Researcher: The target is glutaredoxin from Burkholderiaceae.

Target sequence: MTKTAPLTLYGRAWCHLCDDMRAALEPLLAEFGAQLVVIDVDSDPLLEARYNELVPVLVCDGVQLCHYHLDEARVRGALAARVAGAEPAR

Starting minibinder: SREELEEILEKVKKMKAKYIYWIEMNKAKIELAEERLEELRQQGGAGAAEEIREVEEEIEELKERIRVLRGQIEHFMEIIEELEELLAQ

Here is the predicted structure of the unmutated complex.
Amino acid sequence: MTKTAPLTLYGRAWCHLCDDMRAALEPLLAEFGAQLVVIDVDSDPLLEARYNELVPVLVCDGVQLCHYHLDEARVRGALAARVAGAEPAR
Amino acid sequence: SREELEEILEKVKKMKAKYIYWIEMNKAKIELAEERLEELRQQGGAGAAEEIREVEEEIEELKERIRVLRGQIEHFMEIIEELEELLAQ
Repeated sequence: MTKTAPLTLYGRAWCHLCDDMRAALEPLLAEFGAQLVVIDVDSDPLLEARYNELVPVLVCDGVQLCHYHLDEARVRGALAARVAGAEPAR
Repeated sequence: SREELEEILEKVKKMKAKYIYWIEMNKAKIELAEERLEELRQQGGAGAAEEIREVEEEIEELKERIRVLRGQIEHFMEIIEELEELLAQ
């Protein structure tokens, strides 16, 4: 059964903030059983124009959760809400 | 290889130049926002108070953006130094 779409991190090469955000995400992803897809914005001119100087940008289900620095509270809240919505509620 | 390192070095230098350009563009946005803020403060009124807060928030966001971009430029400079040392060997 497919649970949820992965979180998406829009970043680029040689980006220490992108590396920092990935590292900070790892324990949250493990805690919630979530997956991350990393996309290099420089591989697509439309993504480059959209995200440009704002990378890294973290998106969940089409909603930007944070950029530059991880907002743990927002990410944790989004991941918790997805788990609750994916399981039968009582 | 040496050719691969030289290509990477050129790409990082171009990316650094792009970040410098972004800093200058965001500085220009701050200048415009500061001019607008001065105009609003001279006008006053209850409606101006809300717009003043919005413009002040915009200025703070732009300043944070510039701070982040400067940090990334420092990172690019570290990478450039490492690549230039390798190429000098």

Modeller: All structures and outcomes here are computed, with no binding measurements behind them.

Researcher: Take W22M first. The binder's W22, on helix 1, rests against the target's R12, N52 and E53. What does methionine do there?

Modeller: It ranks lower than the starting design, which remains the incumbent. The candidate has no reliable placement on the target. In this setting, a thin, flexible chain may be a poor substitute for tryptophan's broad ring.

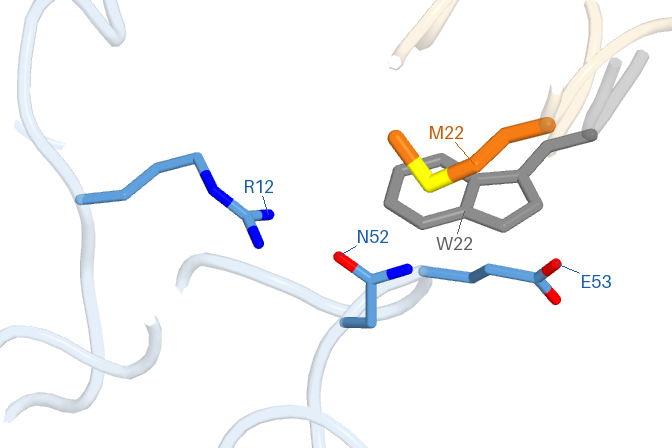
W22M beside the target's R12, N52 and E53, with the old side chain gray, the new one orange and target residues blue. Each close-up shows one of several predicted models, with close polar atoms joined by dashes; the text follows the consensus of the predictions, so the two can differ.

Researcher: What about R65G/V68I, on helix 2? The binder's R65 forms a salt bridge with the target's E53 and lies against L54 and Y68. The binder's V68 also touches that tyrosine.

Modeller: This is expected to be a much weaker binder, and its position is uncertain. Glycine removes the arginine's charge and packing and tends to destabilize helices, though isoleucine may share the blame.

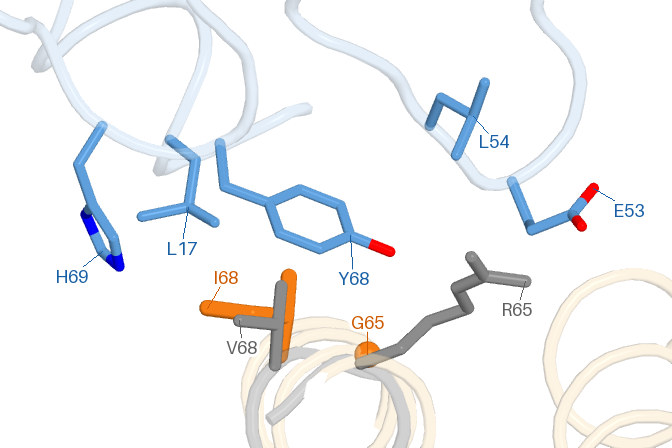
V68I and R65G with the target's L17, E53, L54, Y68 and H69.

Researcher: And E4A/I8A/W22L/F76L? The binder's E4 has no lasting contact, I8 and F76 lean on the target's W14, and W22 covers its R12, N52 and E53.

Modeller: The candidate ranks lower. A8 only grazes the target's W14, while L76 still packs there. L22 reaches the target's N52 and E53 but not R12, which also loses its hydrogen bond to the binder's Y19 and has the binder's like-charged K18 nearby. Thinner packing is a plausible cause, but no single change is isolated.

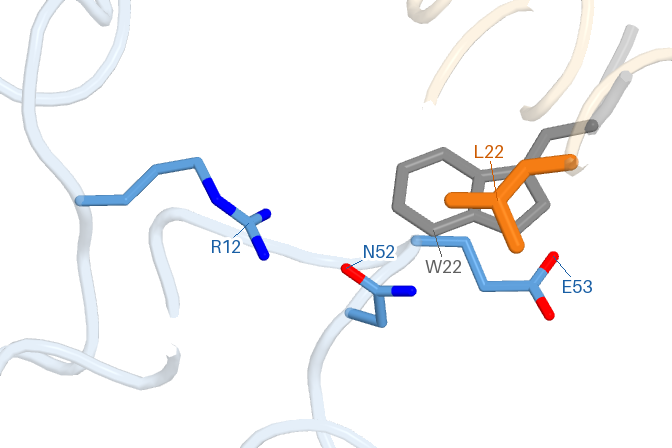
W22L with the target's R12, N52 and E53.

Researcher: Consider Y19W/E64L/R65Y/H75R. The binder's Y19 hydrogen-bonds to the target's R12, E64 brushes its H69, R65 pairs with its E53, and H75 sits against its H16.

Modeller: That ranks far lower, with no dependable binding arrangement. Giving up both the tyrosine hydroxyl and the arginine's salt bridge could cost the polar contacts that orient the helices.

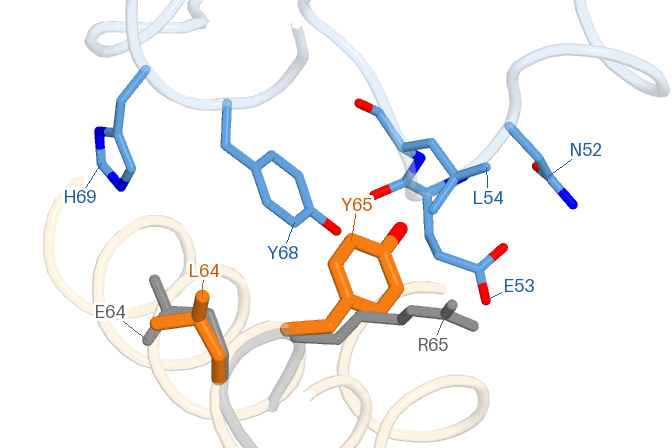
R65Y and E64L, overlaid on the earlier pose, with the target's N52, E53, L54, Y68 and H69.

Researcher: How does M15Q fare? The binder's M15, on helix 1, packs against the target's R12.

Modeller: It ranks about level, so the incumbent stays. Q15 lies against the target's W14 and hydrogen-bonds to its D42, while the binder's K18 comes close to the target's R12. The polar gain may simply offset the lost packing and the possible repulsion.

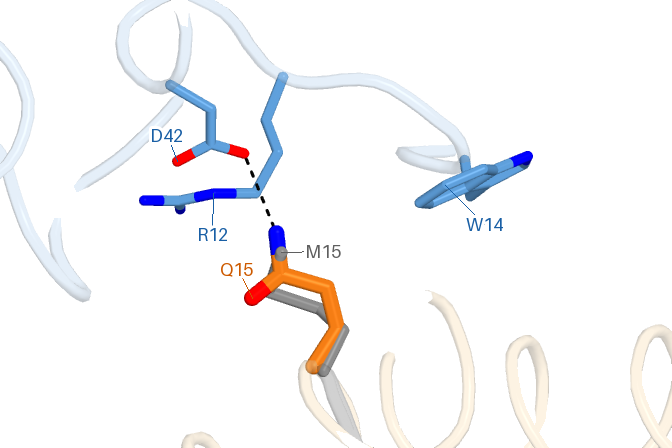
M15Q among the target's R12, W14 and D42.

Researcher: Then W22Y/R65Y/V68Y/G71T? The binder's W22 and R65 both meet the target's E53, V68 touches the target's Y68, and G71 skims its H16.

Modeller: A much weaker binder is predicted, without a trustworthy pose. The arginine's charge is gone, and larger side chains at binder positions 68 and 71 might crowd the target's surface.

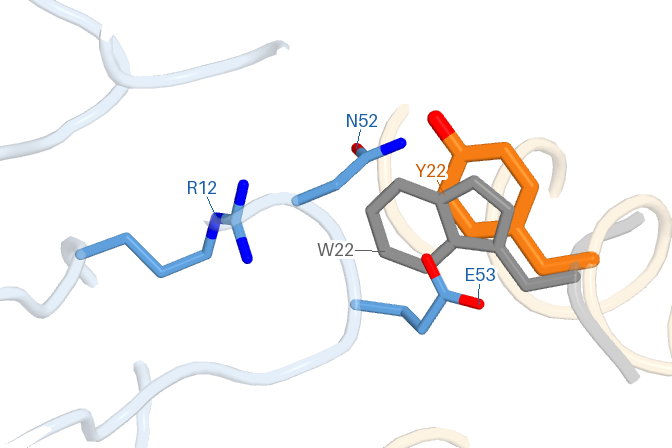
W22Y, overlaid on the earlier pose, with the target's R12, N52 and E53.

Researcher: What of I8E/W22L/H75Q/F76L? The binder's I8 and F76 contact the target's W14, H75 its H16, and W22 the patch around its N52.

Modeller: It falls far lower in the ranking, and the model cannot settle where it sits. Altering both helices' contacts together may be too disruptive, but that says little about each change alone.

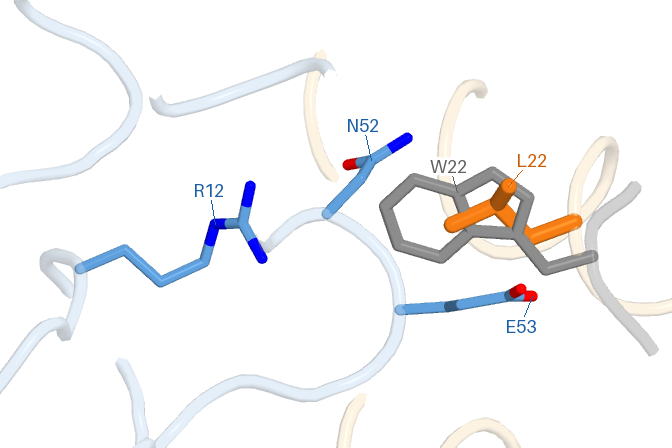
W22L near the target's R12, N52 and E53.

Researcher: Take K18D/V68I. The binder's K18 makes a salt bridge with the target's E48, and V68 rests on the target's Y68.

Modeller: Predicted binding is much weaker, with no clear docking position. Aspartate would put a negative charge opposite the target's E48, which could repel it. V68I also appeared in an earlier unsuccessful pair, so it may contribute.

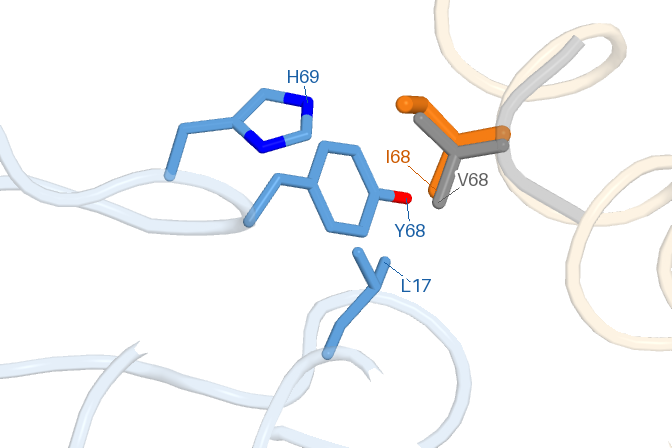
V68I with the target's L17, Y68 and H69.

Researcher: What does W22Y do by itself, replacing the tryptophan over the target's R12, N52 and E53?

Modeller: It ranks lower. Y22 keeps the target's N52 and E53 but misses R12. Elsewhere, the binder's R65 stops packing on the target's E53, and its I79 leaves the target's W14. The smaller ring seems to alter how the whole binder sits, so aromatic character alone appears insufficient.

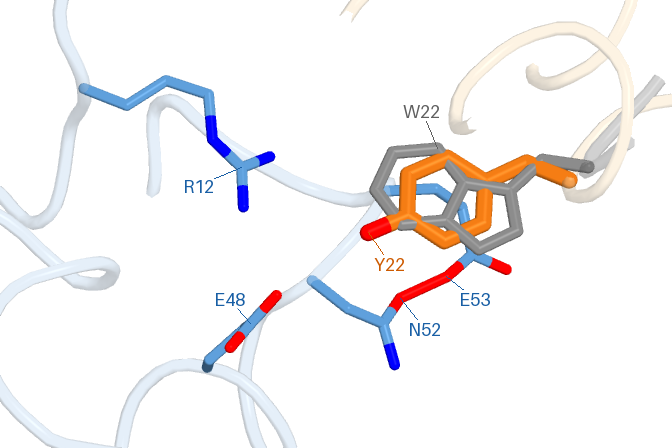
W22Y with the target's R12, E48, N52 and E53.

Researcher: And W22K, swapping that same tryptophan for lysine?

Modeller: Expect a much weaker binder, for which no convincing pose emerges. Lysine could in principle pair with the target's E53, but it would also bring positive charge near its R12. This spot probably prefers an uncharged packing surface.

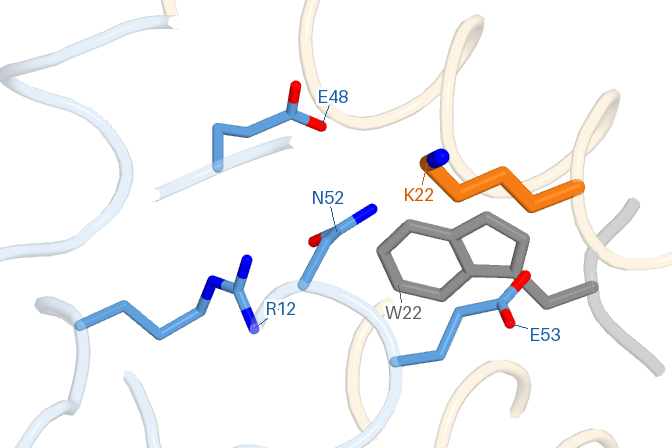
W22K with the target's R12, E48, N52 and E53.

Researcher: How about E4A/I8E/I23V/L69A? The binder's E4 and I23 make no persistent contact, I8 lies on the target's W14, and L69 touches its E53.

Modeller: This ranks higher and becomes the incumbent, with all four changes carried forward. E8 packs on the target's W14 and adds a hydrogen bond, while A4, V23 and A69 have no steady partner. The binder's Y19 now packs on the target's E53 and E64 on its Y68, although the binder's R65 lets go of E53.

Glutamate plausibly suits tryptophan, since its carbon stem can lie on the ring and its carboxylate can accept a bond from the ring NH. Still, I8E was part of an earlier losing set, and the credit here belongs to the group.

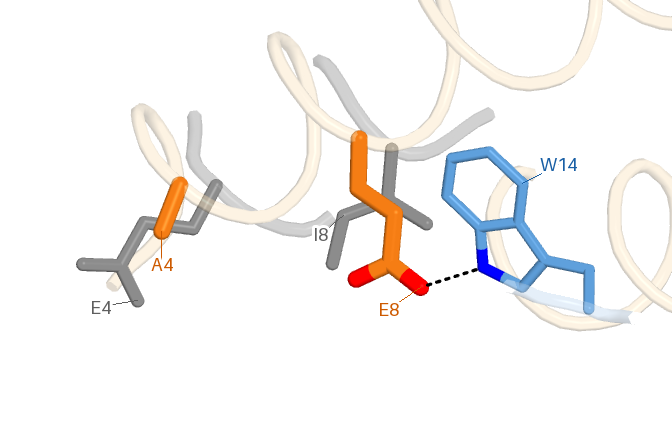
I8E and E4A with the target's W14.

Researcher: From there, what about W22L/H75Q? The binder's W22 now rests on the target's N52 and E53, and H75 on its H16.

Modeller: The pair ranks lower. L22 retains only the target's E53, while Q75 touches its W14 and hydrogen-bonds to the H16 backbone. The binder's R65 regains its salt bridge, but M15, Y19 and R65 each lose packing. Those losses may outweigh the polar gains.

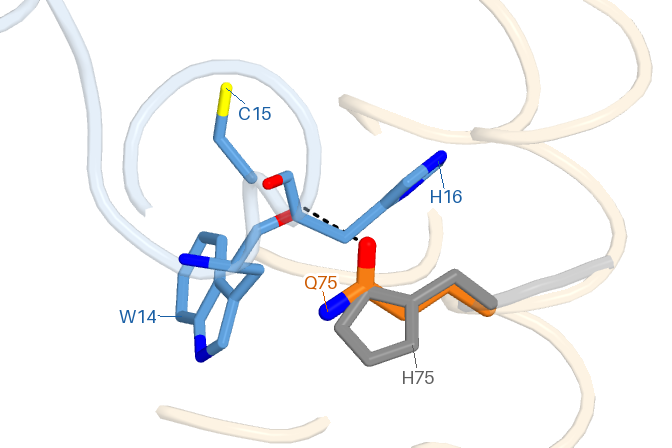
H75Q with the target's W14, C15 and H16.

Researcher: Consider E8Q/E61K/R65L/F76Y. The binder's E8 and F76 engage the target's W14, E61 grazes its H67, and R65 lies along its L54 and Y68.

Modeller: That is expected to be a much weaker binder. Q8 packs without the hydrogen bond, K61 finds no steady partner, and L65 reaches only the target's Y68. The binder's Y19 and E64 lose packing too. Y76 hydrogen-bonds to the target's W14 backbone and the binder's K18 pairs with its D42, but these gains apparently fail to compensate.

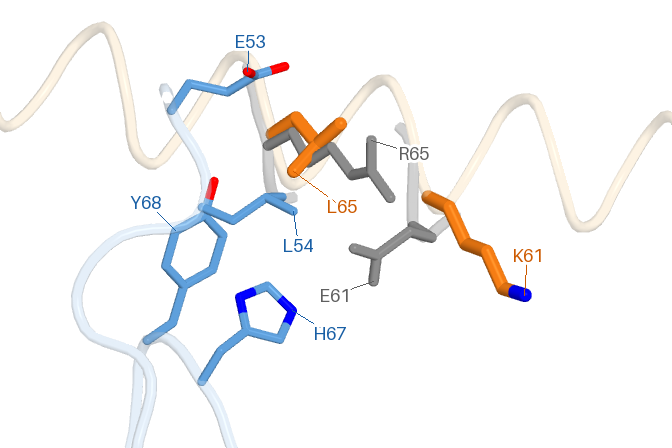
R65L and E61K with the target's E53, L54, H67 and Y68.

Researcher: And E8D/K11Q/V12L/E64S? The binder's E8, K11 and V12 all contact the target's W14, while E64 lies against its Y68.

Modeller: It ranks below the incumbent. D8 and L12 still touch the target's W14, but the hydrogen bond from position 8 disappears, and Q11 and S64 hardly reach their partners. The binder's R65 trades packing on the target's L54 for a salt bridge with E53. Shorter side chains at 8, 11 and 64 probably lack the reach.

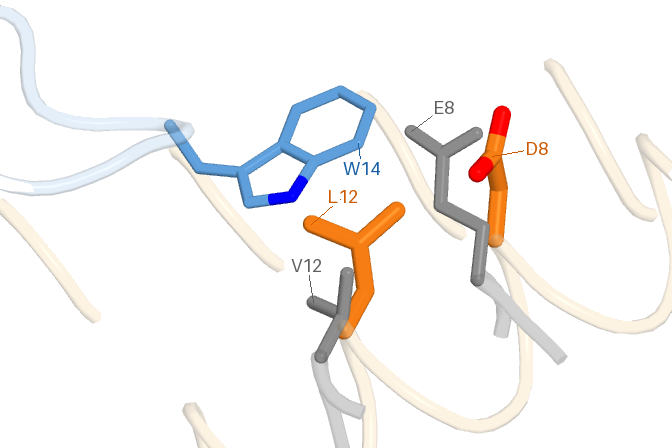
E8D and V12L with the target's W14.

Researcher: What does F76L do alone? The binder's F76, on helix 2, packs against the target's W14.

Modeller: A stronger binder is predicted, and F76L joins the incumbent. L76 touches the same tryptophan and no other contacts change, so they don't explain the gain. Leucine may simply fit more comfortably beside the ring. Its presence in earlier losing sets shows how a group can hide a change that is useful in another setting.

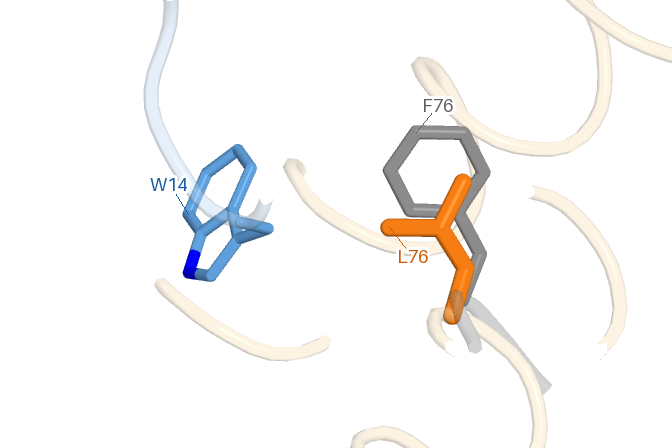
F76L beside the target's W14.

Researcher: Take W22M/E56R. The binder's W22 contacts the target's N52 and E53, and E56, on helix 2, has no steady partner.

Modeller: This candidate ranks higher, and both changes pass into the incumbent. M22 keeps the target's N52 and E53, while R56 makes no lasting contact. The binder's M15 adds packing on the target's W14, and K18 gains a salt bridge with its D42, though near its R12. The binder's Y19 and R65 lose packing.

W22M alone lowered the starting design's rank, so either the intervening changes make methionine acceptable or E56R carries the gain. The tryptophan had already lost its contact with the target's R12, which may make it easier to replace.

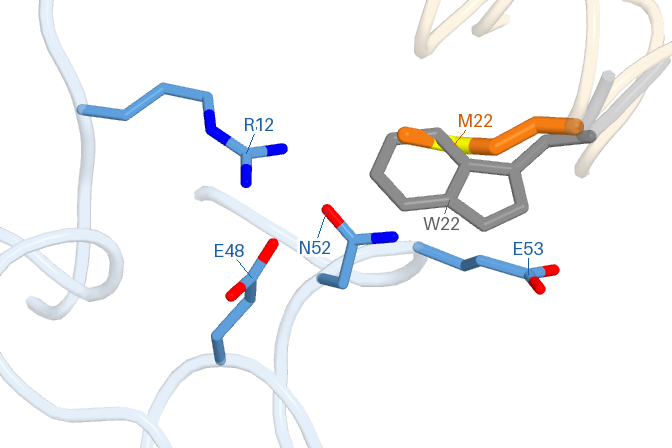
W22M with the target's R12, E48, N52 and E53.

Researcher: What about V12F/M15F/K18R/R65L? The binder's V12 and M15 touch the target's W14, and M15 also its R12. K18 pairs with the target's D42 and E48, and R65 is again paired with its E53.

Modeller: It ranks far lower and cannot be placed with confidence. The phenylalanines could crowd the target's loop carrying R12 and W14, and leucine cannot keep the salt bridge.

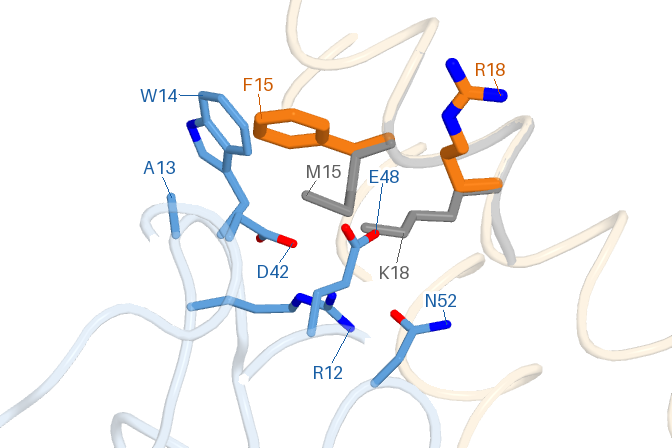
K18R and M15F, overlaid on the earlier pose, with the target's R12, A13, W14, D42, E48 and N52.

Researcher: And E64F/H75M? The binder's E64 rests on the target's Y68, and H75 on its H16.

Modeller: The prediction is a much weaker binder with an unresolved pose. Extra hydrophobic surface doesn't seem to help here, perhaps because these positions need some polar character, though the two effects can't be separated.

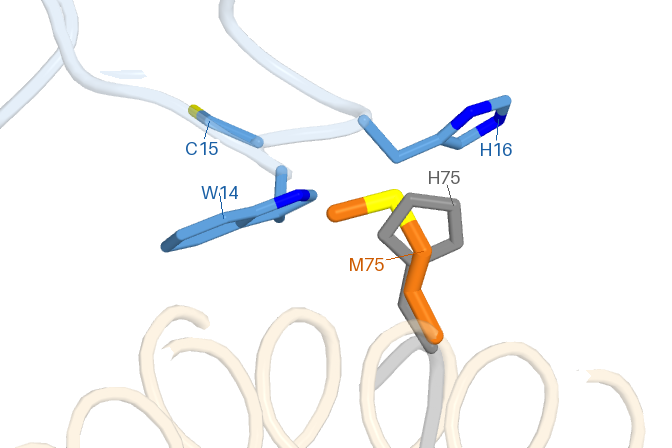
H75M, overlaid on the earlier pose, with the target's W14, C15 and H16.

Researcher: How does E7R fare? The binder's E7, on helix 1, has no stable contact with the target.

Modeller: The ranking is essentially unchanged, and the incumbent stays. R7 finds no partner either, which probably explains why reversing the charge matters so little.

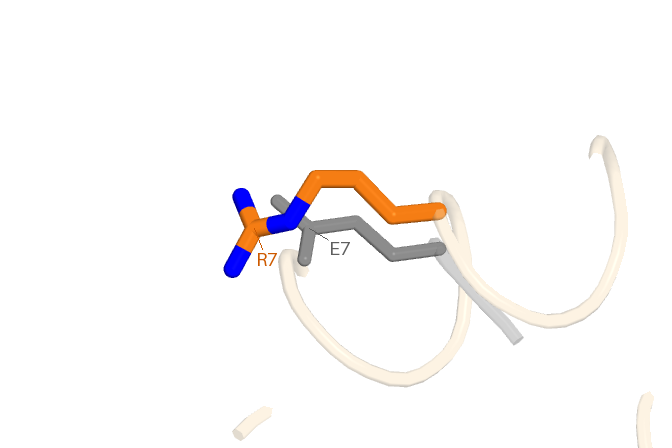
E7R, with no target residue close enough to be drawn.

Researcher: Which design comes out best overall?

Modeller: The one carrying E4A/I8E/W22M/I23V/E56R/L69A/F76L. It ranks far higher than the start, and its predicted interface is confident.

Final sequence: SREALEEELEKVKKMKAKYIYMVEMNKAKIELAEERLEELRQQGGAGAAEEIREVREEIEELKERIRVARGQIEHLMEIIEELEELLAQ

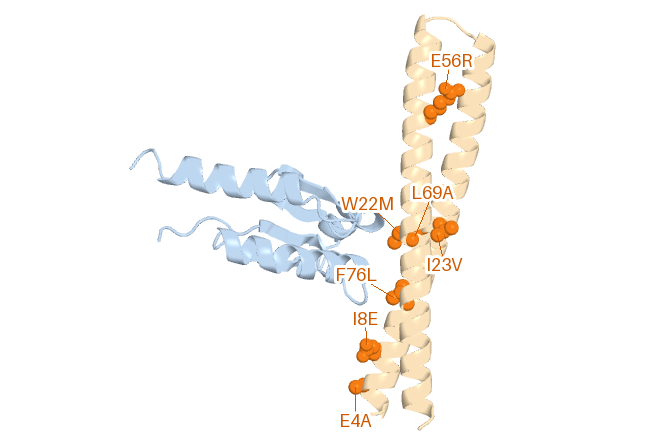
The final complex, with the target pale blue, the binder pale orange and side chains that differ from the start as orange spheres.

Researcher: So what does this target want from a binder?

Modeller: The predictions favor surrounding the target's W14 from both helices, using the binder's E8, K11, V12, M15, L76 and I79. That means mostly aliphatic packing, with leucine preferred to phenylalanine at 76, and a side chain at 8 that can both pack and hydrogen-bond. Glutamine is tolerated at 15 in the starting design.

Beside that, the favored design has positive charges facing the target's acids, with the binder's K18 toward D42 and E48 and its R65 toward E53. The binder's Y19 and N26 hydrogen-bond to the target's R12 and E53, respectively. Binder position 22 needs an uncharged side chain against the target's N52 and E53, tryptophan at the start or methionine in the final combination. On helix 2, E64 and V68 meet the target's Y68, V68 also reaches its L17, and H75 rests on its H16.

The predictions argue against lysine at binder position 22. More tentatively, since these changes came in groups, they discourage an acid at 18, replacing R65 or H75, shortening the side chains at 8, 11 and 64, and adding bulk at 12, 15 or 68.